Substitutions in a minibinder against a Mycobacteriales MarR regulator

The target is a MarR family winged helix-turn-helix transcriptional regulator from Mycobacteriales.

Target sequence: MTISAGIVADASLGGALNSLGRALSRRVDDVVDGCGLSADHWYALEVIVRNDGIAMTELARQLSIPAPTVTKFVDRLVSEALVFRLADHLDRRRILVHTSRRGDDIYRQLLPEVLRVEHEFRSNLTDADASTLRAILSTTRQDTD

Starting binder sequence: GETREEREARIRREAHEGNEPAAERYIERVAREAGRPLSPEEKAEIRRAFAEAAEREKRILTR

In silico complex, binder last:
């Protein structure tokens, strides 16, 4: 009988950030689902398209995810014929990830809709909150990279 | 890295020539990183890898 029934949950910082990220990801999911991708796959593809021939280790670093997780994302992108792996010509121990022609085409096709979804998500914030978020992300990127 | 003007020229070449520009860009990058020209054999190896990737894409998409 010691269980409180009326707990009002205050969001911790981590919980709030996770909830915000999930909310955005759900909207991006709706855009990319028709291509067999999730938001996570989309953001991985975006990094690869912008950095063609990126090393697997650097991809994991830019996405801030563990190596096994990035391997799973790349496996999915390979299975959709959006990227391919190539051993680095100058260091055969390194694996590079390249965008295929289809990967470039799909990225260009979907990008405007993803940007629209992200813009709409941002527009639900006040200008002050959006500016604050941008400043926080800039500062956090410097410290955690 | 690639300048904006270089990126725009790359996009036009890719639209015009299909997948070969990506292989040629990688060849240029490798030569730059190595500090020497690549041999004809090295270039051929890279071009084959990109061609094989294109063929794999086709097989995946045709089930």
């Amino acid at each position: 009988m010691t269980i409180s029934a009326g707990i009002v949950a205050d969001a911790s910082l981590g919980g709030a950030l996770n909830s915000l990220g999930r909310a955005l990801s759900r909207r991006v999911d709706d855009v990319v689902d028709g291509c067999g991708l999730s938001a996570d796959h989309w953001y991985a593809l975006e990094v690869i398209v912008r950095n063609d021939g990126i090393a697997m280790t650097e991809l994991a670093r830019q996405l801030s995810i563990p190596a096994p997780t990035v391997t799973k994302f790349v496996d999915r992108l390979v299975s959709e014929a959006l990227v391919f792996r190539l051993a680095d010509h100058l260091d055969r121990r390194r694996i590079l990830v390249h965008t295929s022609r289809r990967g470039d085409d799909i990225y260009r096709q979907l990008l405007p809709e993803v940007l629209r979804v992200e813009h709409e998500f941002r527009s639900n914030l006040t200008d002050a909150d959006a500016s604050t978020l941008r400043a926080i992300l800039s500062t956090t990127r410097q410290d955690t990279d | 890295g690639e300048t904006r003007e270089e990126r725009e020229a790359r996009i036009r070449r890719e639209a015009h020539e299909g997948n070969e520009p990506a292989a040629e860009r990688y060849i240029e990058r490798v030569a730059r990183e190595a500090g020497r020209p690549l041999s004809p054999e090295e270039k051929a190896e890279i071009r084959r890898a990109f061609a094989e990737a294109a063929e794999r894409e086709k097989r995946i998409l045709t089930r």

All structures and binding effects described here were computed, and none was measured.

Design 1. A15H with E57Q gave a better predicted binder than the starting design. Binder Ala15 had made no stable contact, whereas histidine reached just far enough to brush target Arg101 and Arg102. Gln57 stayed against target Ala81 but gave up the glutamate's contact with Arg102, including a hydrogen bond to its backbone. These contacts do not clearly explain the gain. This design became the parent.

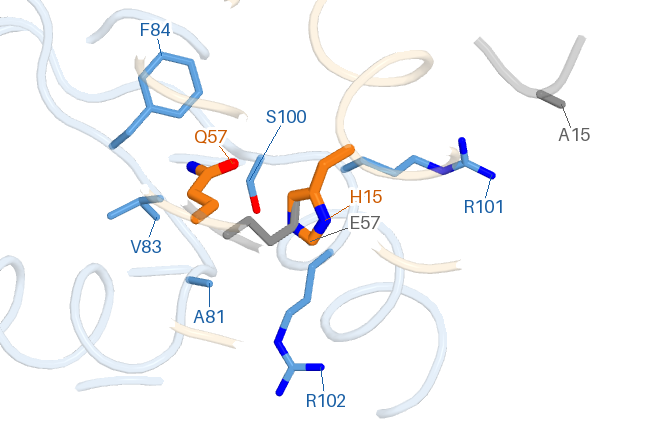
E57Q and A15H near target Ala81, Phe84, Arg101 and Arg102, with old side chains gray, new ones orange and target residues blue. Only one of the repeated predictions is pictured each time, with dashes for its possible hydrogen bonds; the discussion ignores those that don't recur across predictions.

Design 2. With E14D, E17G and F50L, computed binding went down sharply. Binder positions 14 and 17 both lost touch with target Arg101. Leu50 still met target Phe84 and Leu86 but, unlike phenylalanine, missed His98. The pose shifted: binder Gln57 and Ile60 found new contacts, while Tyr26 came away from target His89 and Leu96. The smaller side chain at 50 may have left this surface underfilled, though the other substitutions could have contributed.

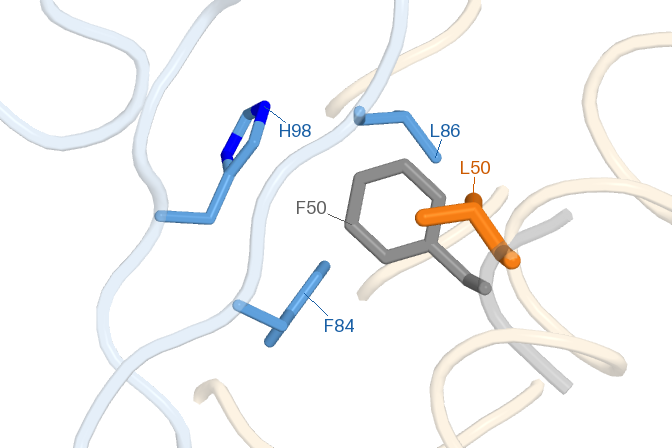
F50L beside target Phe84, Leu86 and His98.

Design 3. Predicted affinity was far lower for E20R, R29Q and A34L, and the complex could not be modelled reliably. In the parent, binder Glu20 had no steady partner, Arg29 hydrogen-bonded to the backbone of target Gly53, and Ala34 rested against target Leu90. Glutamine may be too short for that bond, or leucine too bulky for the alanine's place.

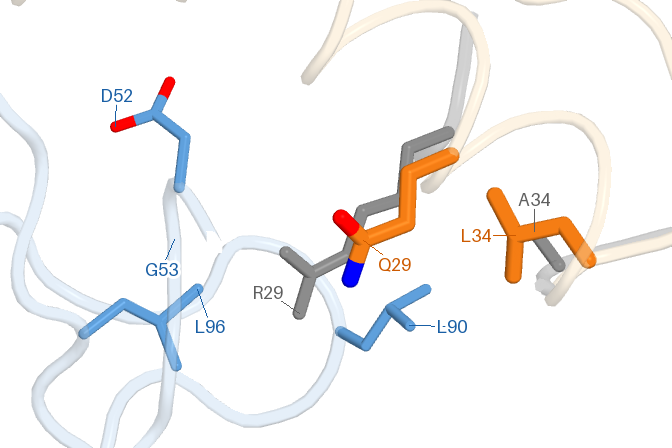
R29Q and A34L with target Asp52, Gly53, Leu90 and Leu96.

Design 4. The pair E52R and K58V raised computed binding. Neither binder position held a contact with the target before or after. Elsewhere, binder Asn19 and Gln57 settled against target Phe84, and Tyr26 gained a hydrogen bond to target Asp88. The effect was presumably indirect, perhaps through the seating of the binder's second helix, which carries both substitutions. This design became the parent.

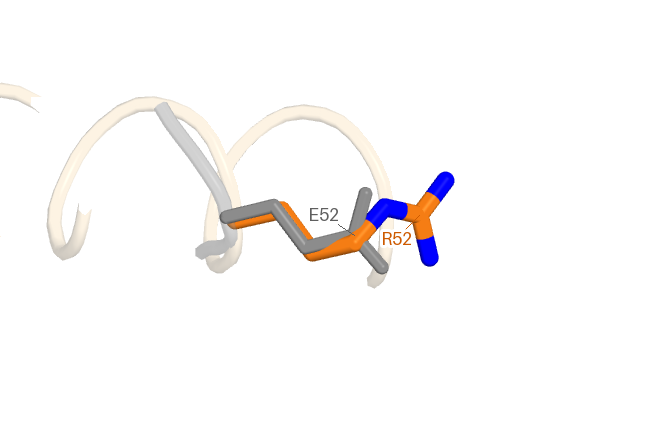
E52R, with no target residue near enough to draw.

Design 5. A34E, F50W and L61F made a much poorer predicted binder, with no dependable placement on the target. All three enlarged a nonpolar contact residue of the binder: Ala34 had lain against target Leu90, Phe50 against Phe84, Leu86 and His98, and Leu61 against Ala81 and Arg102. Crowding is a plausible cause, as is the charge brought next to Leu90.

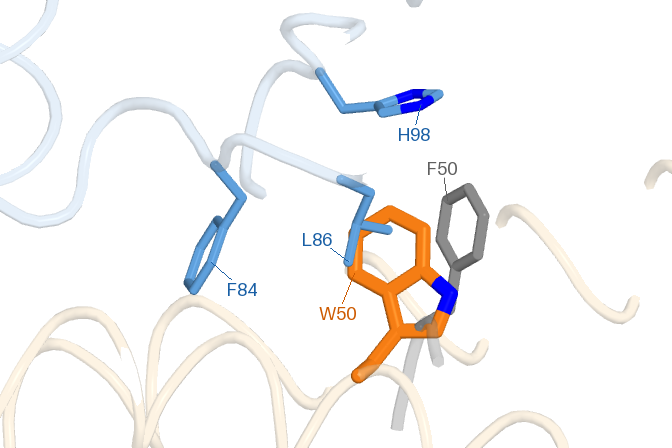
F50W among target Phe84, Leu86 and His98.

Design 6. Computed binding fell steeply with A34G, I46V and F50Y. Binder Gly34 lost target Leu90, Val46 only grazed target His89 where isoleucine had fitted against it, and Glu42 lost its hydrogen bond to His89. Tyr50 kept the phenylalanine's contacts and added a hydrogen bond to target His98, and binder His15 moved against target Arg101. These gains apparently could not offset a looser hold on the target's His89–Leu90 loop, although the tyrosine may have had a cost of its own.

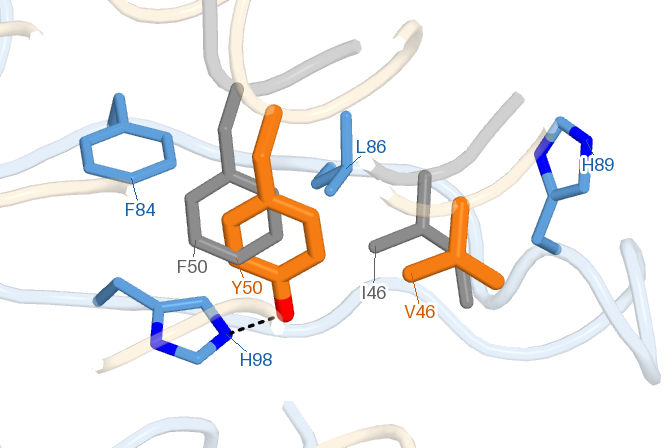
F50Y and I46V with target Phe84, Leu86, His89 and His98.

Design 7. Y26F, E45I and Q57N lowered predicted affinity greatly and left the binding mode uncertain. Binder Tyr26 had hydrogen-bonded to target Asp88 and the His89 backbone while lying against His89, Leu96 and His98. Phenylalanine keeps the ring but lacks the hydroxyl, a likely cost. Shortening binder Gln57 may also have weakened its contact with target Ala81 and Phe84, whereas Glu45 had only skimmed target His89 and Arg92.

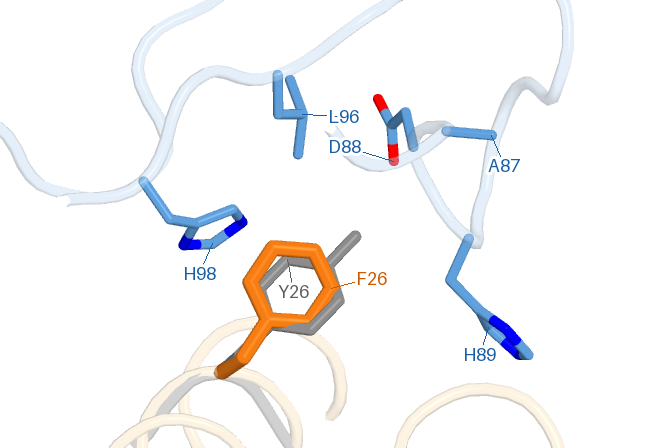
Y26F, laid onto the parent's pose, near target Asp88, His89, Leu96 and His98.

Design 8. The design carrying E14W and F50Q was a far poorer predicted binder, and no trustworthy pose emerged. Binder Glu14 had been only marginally in touch with target Arg101, while Phe50 covered target Phe84, Leu86 and His98. Putting a polar amide on that largely nonpolar patch seems the likelier cause, but it was not tested alone.

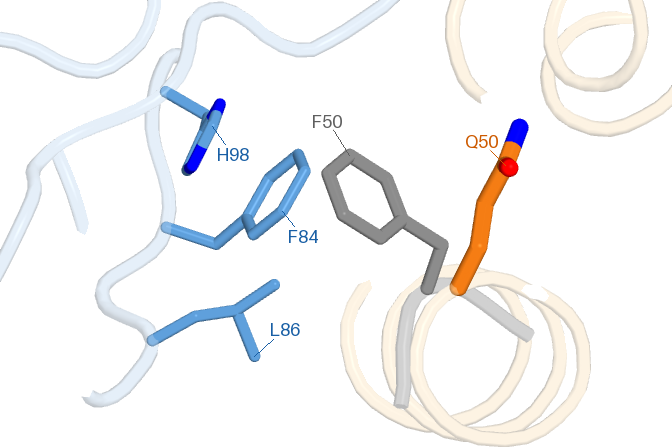
F50Q, laid onto the parent's pose, with target Phe84, Leu86 and His98.

Design 9. With A22V and A49V, predicted affinity was lower. Binder Val22 reached target His98, where alanine had only brushed Asp52, and Val49 kept the alanine's contact with target Leu86. However, binder Arg29 lost a hydrogen bond to the target Asp52 backbone, and Glu42 let go of target His89. The branched side chains may have propped the binder slightly away from those partners.

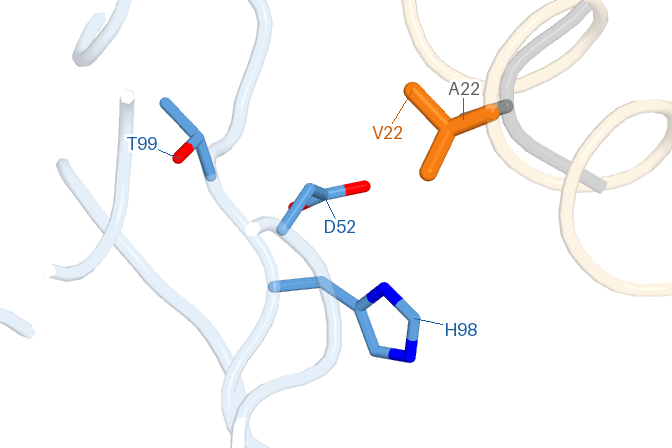
A22V near target Asp52, His98 and Thr99.

Design 10. E20R, P21K and E28A together yielded a better predicted binder. None of these binder positions had a lasting target contact, either before or after. Earlier in the same helix, binder Glu14 formed a salt bridge with target Arg101, and His15 came against Arg101 and hydrogen-bonded to the Arg102 backbone. Removing the proline or changing the surface charge may have repositioned this stretch. This design became the parent.

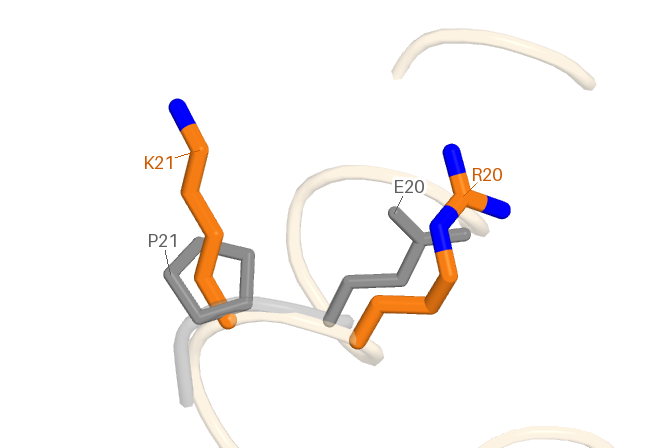
E20R and P21K, with no target residue close enough to show.

Design 11. Computed binding dropped heavily with E42P and A53G, and the binder could not be placed with confidence. Binder Glu42 had leaned on target His89 and hydrogen-bonded to it, and binder Ala53 had touched target Phe84. Proline cannot replace that bond, and glycine has no methyl group to offer. Both can also destabilize a helix, so the binder's fold may have suffered.

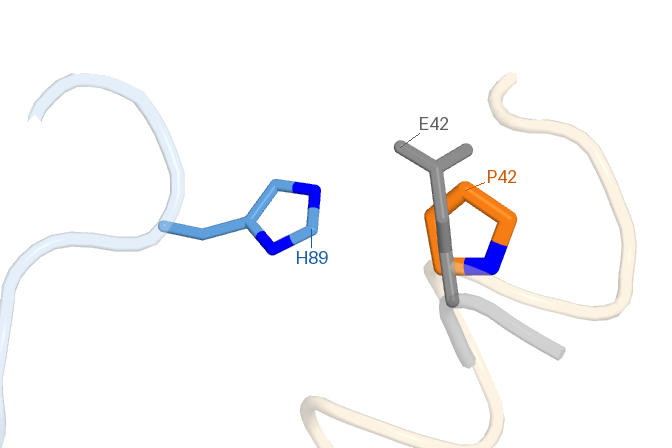
E42P next to target His89.

Design 12. E45V and L61I left predicted affinity about the same. Binder position 45 lost its faint contact with target His89 and Arg92, and Ile61 met target Ala81 and Arg102 as leucine had. Binder Tyr26 slipped off target His98, with no evident net cost. Position 61 appears to accept either aliphatic shape. The parent was retained.

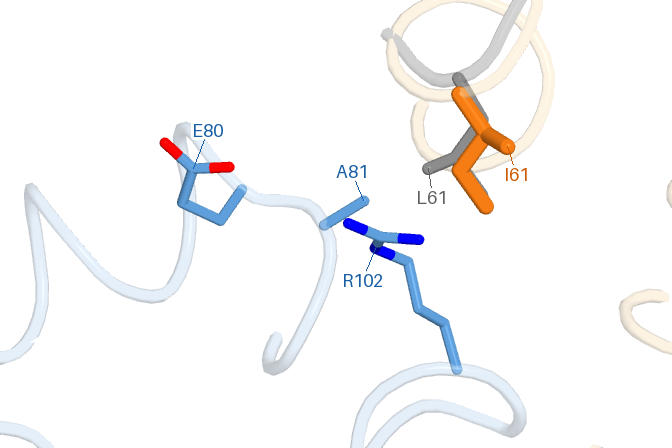
L61I with target Glu80, Ala81 and Arg102.

Design 13. Combining R29D, A34I and Q57M produced a much poorer predicted binder whose position on the target was unresolved. Binder Arg29 had hydrogen-bonded to the backbone of target Asp52 and Gly53, despite the nearby like charge of target Arg94. Aspartate is short, cannot donate those bonds and might be repelled by Asp52. The contacts of binder Ala34 with target Leu90 and Gln57 with Phe84 may also have been disturbed.

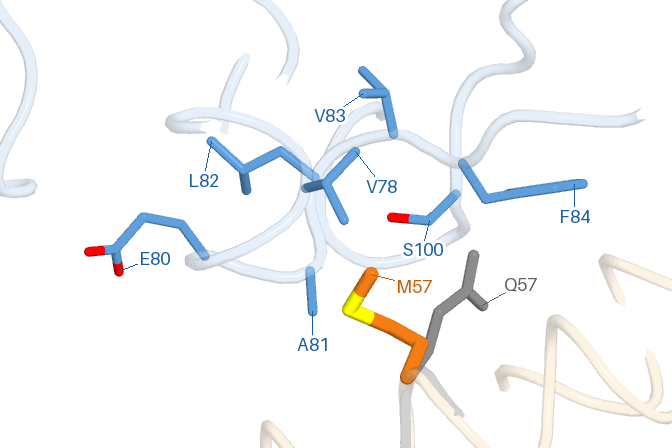
Q57M, laid onto the parent's pose, near target Val78, Ala81, Val83 and Phe84.

Design 14. Predicted affinity went down with E14N and A34K. Binder Asn14 stayed against target Arg101 but could not form the salt bridge. Lys34 kept the contact with target Leu90, which binder Glu33 now joined. Hydrogen bonds were lost from binder His15 to the target Arg102 backbone and from Glu42 to target His89. Small disturbances at both ends of the interface may have added up.

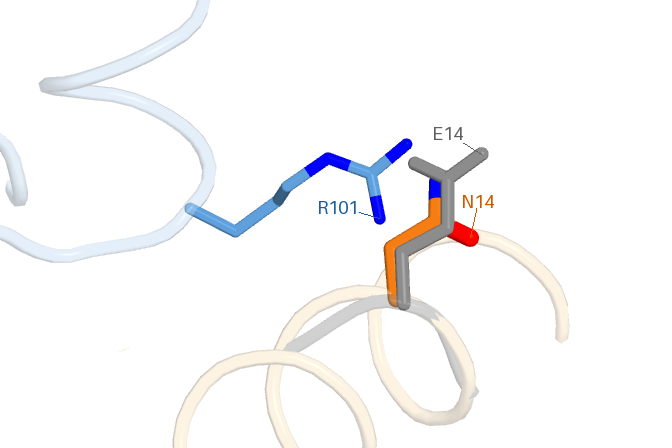
E14N beside target Arg101.

Design 15. H15P, R56E and Q57E made little difference to computed binding. Binder Pro15 gave up the histidine's contacts with target Arg101 and Arg102, Glu56 lost the arginine's light touch on target Arg85 and Leu86, and Glu57 lay against target Ala81 instead of Phe84. Binder Arg25 lost its salt bridge to target Asp52. Possible compensation came from new salt bridges, binder Glu17 to target Arg101 and Glu45 to Arg92, and from binder Arg29 moving away from target Arg94. The parent stayed.

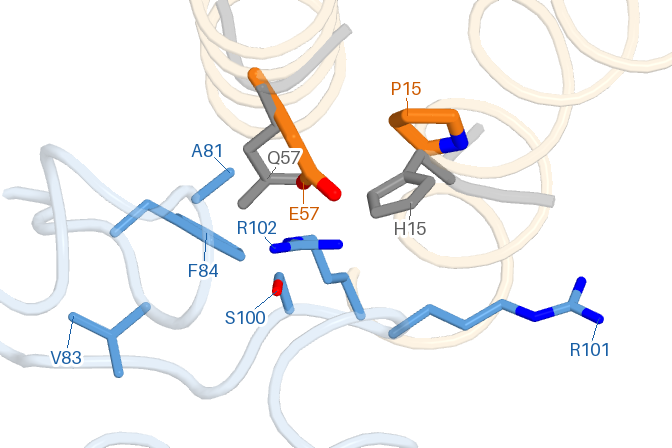
Q57E and H15P with target Ala81, Phe84, Arg101 and Arg102.

Design 16. After E14Q and E45R, predicted affinity was essentially unchanged. Binder Gln14 remained against target Arg101 without a salt bridge, and Arg45 made no steady contact where glutamate had skimmed target His89 and Arg92. That salt bridge therefore seems dispensable, which suggests its loss alone did not explain design 14. The parent was kept.

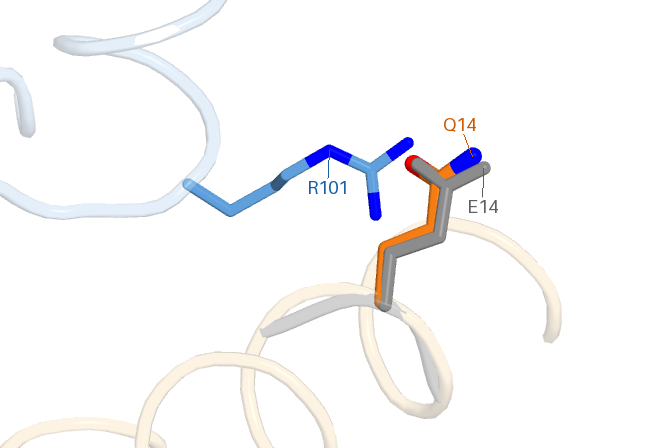
E14Q beside target Arg101.

Design 17. Y26L, V30K and E45Q sent computed binding far down. Binder Leu26 retained only target Leu96, losing the tyrosine's hydrogen bonds and its contacts with His89 and His98. Lys30 kept target Leu90 and formed a salt bridge with Asp88, but left His89 and sat near the like charge of Arg94. Gln45 still just touched target His89. Binder Ala34 also lost target Leu90, and Glu42 its bond to His89. The new salt bridge was probably a poor trade for a close fit around this loop.

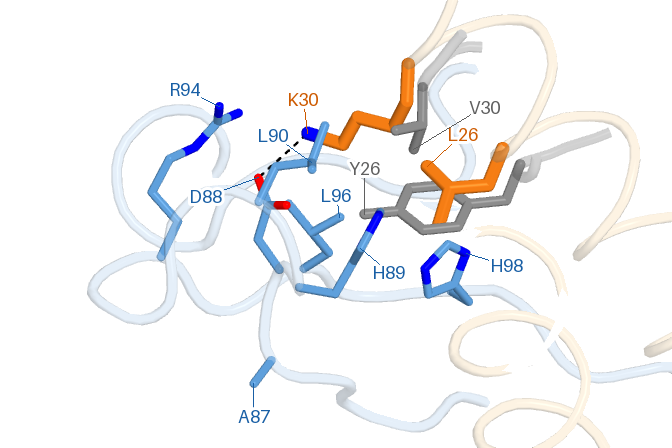
Y26L and V30K with target Asp88, His89, Leu90, Arg94, Leu96 and His98.

Design 18. Predicted affinity was much lower with Q57Y and I60R. Binder Tyr57 lay against target Ala81 and Arg102 rather than Phe84, and Arg60 exchanged the isoleucine's Ala81 contact for a hydrogen bond to the target Ser79 backbone. Binder Glu45 gained a salt bridge to target Arg92, but Glu14 left target Arg101 and His15 lost its bond to the Arg102 backbone. The larger side chains may have pried this end of the binder out of position.

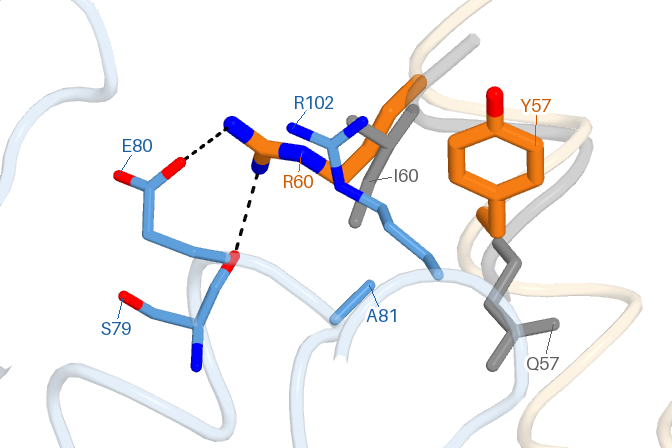
I60R and Q57Y near target Ser79, Glu80, Ala81 and Arg102, with the old binder laid onto the new pose.

Design 19. Y26L with I46Y gave a far poorer predicted binder and no reliable model of the complex. Binder Tyr26 and Ile46 had both pressed against target His89. Leucine cannot supply the tyrosine's hydrogen bonds, and a large ring at 46 may have crowded the histidine.

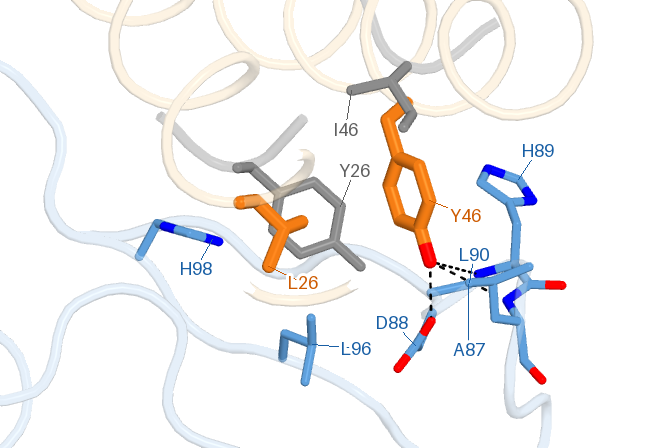
Y26L and I46Y around target Asp88, His89, Leu90, Leu96 and His98.

The best design overall was design 10, which carried A15H, E20R, P21K, E28A, E52R, E57Q and K58V. It was a far better predicted binder than the starting design, and its interface was modelled with confidence.

Final binder sequence: GETREEREARIRREHHEGNRKAAERYIARVAREAGRPLSPEEKAEIRRAFARAAERQVRILTR

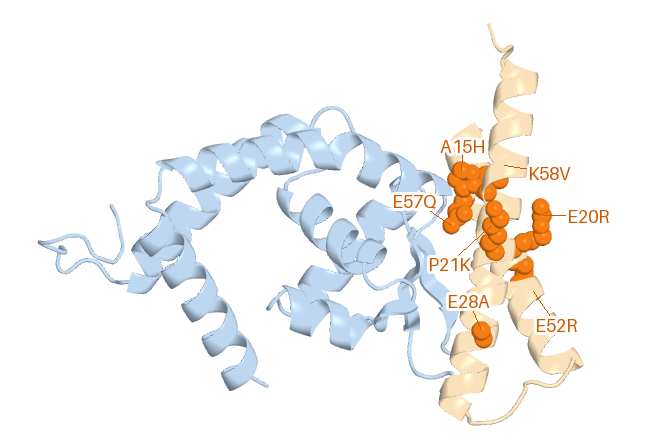
The whole final complex, with the target pale blue, the binder pale orange and side chains that differ from the start as orange spheres.

Substitutions were always made in groups, so preferences at single positions are inferences. The predictions favor a close fit around the target's Asp88–Leu90 loop. On the binder, that means tyrosine at 26 for both ring contact and hydrogen bonds, valine at 30, alanine at 34, isoleucine at 46, and glutamate at 42 bonded to target His89. They also favor phenylalanine at 50 over target Phe84, Leu86 and His98, flanked by alanines at 49 and 53, and arginine at 29 to reach the backbone of target Asp52 and Gly53. Every design that replaced binder Tyr26, Arg29, Ala34 or Phe50 had lower predicted affinity.

Near target Ala81 and Phe84, the models favor glutamine or glutamate at binder position 57, isoleucine at 60, and leucine or isoleucine at 61. Binder Glu14 and His15 engaged target Arg101 and Arg102, but these contacts appeared replaceable, and position 45 tolerated both valine and arginine. The predictions argue against adding bulk at snug contacts, putting glycine or proline at the second helix's contact positions, or trading close packing for an extra polar bond. The computed gains all came from designs that left the central contact residues intact and changed the binder's edge or positions away from the target.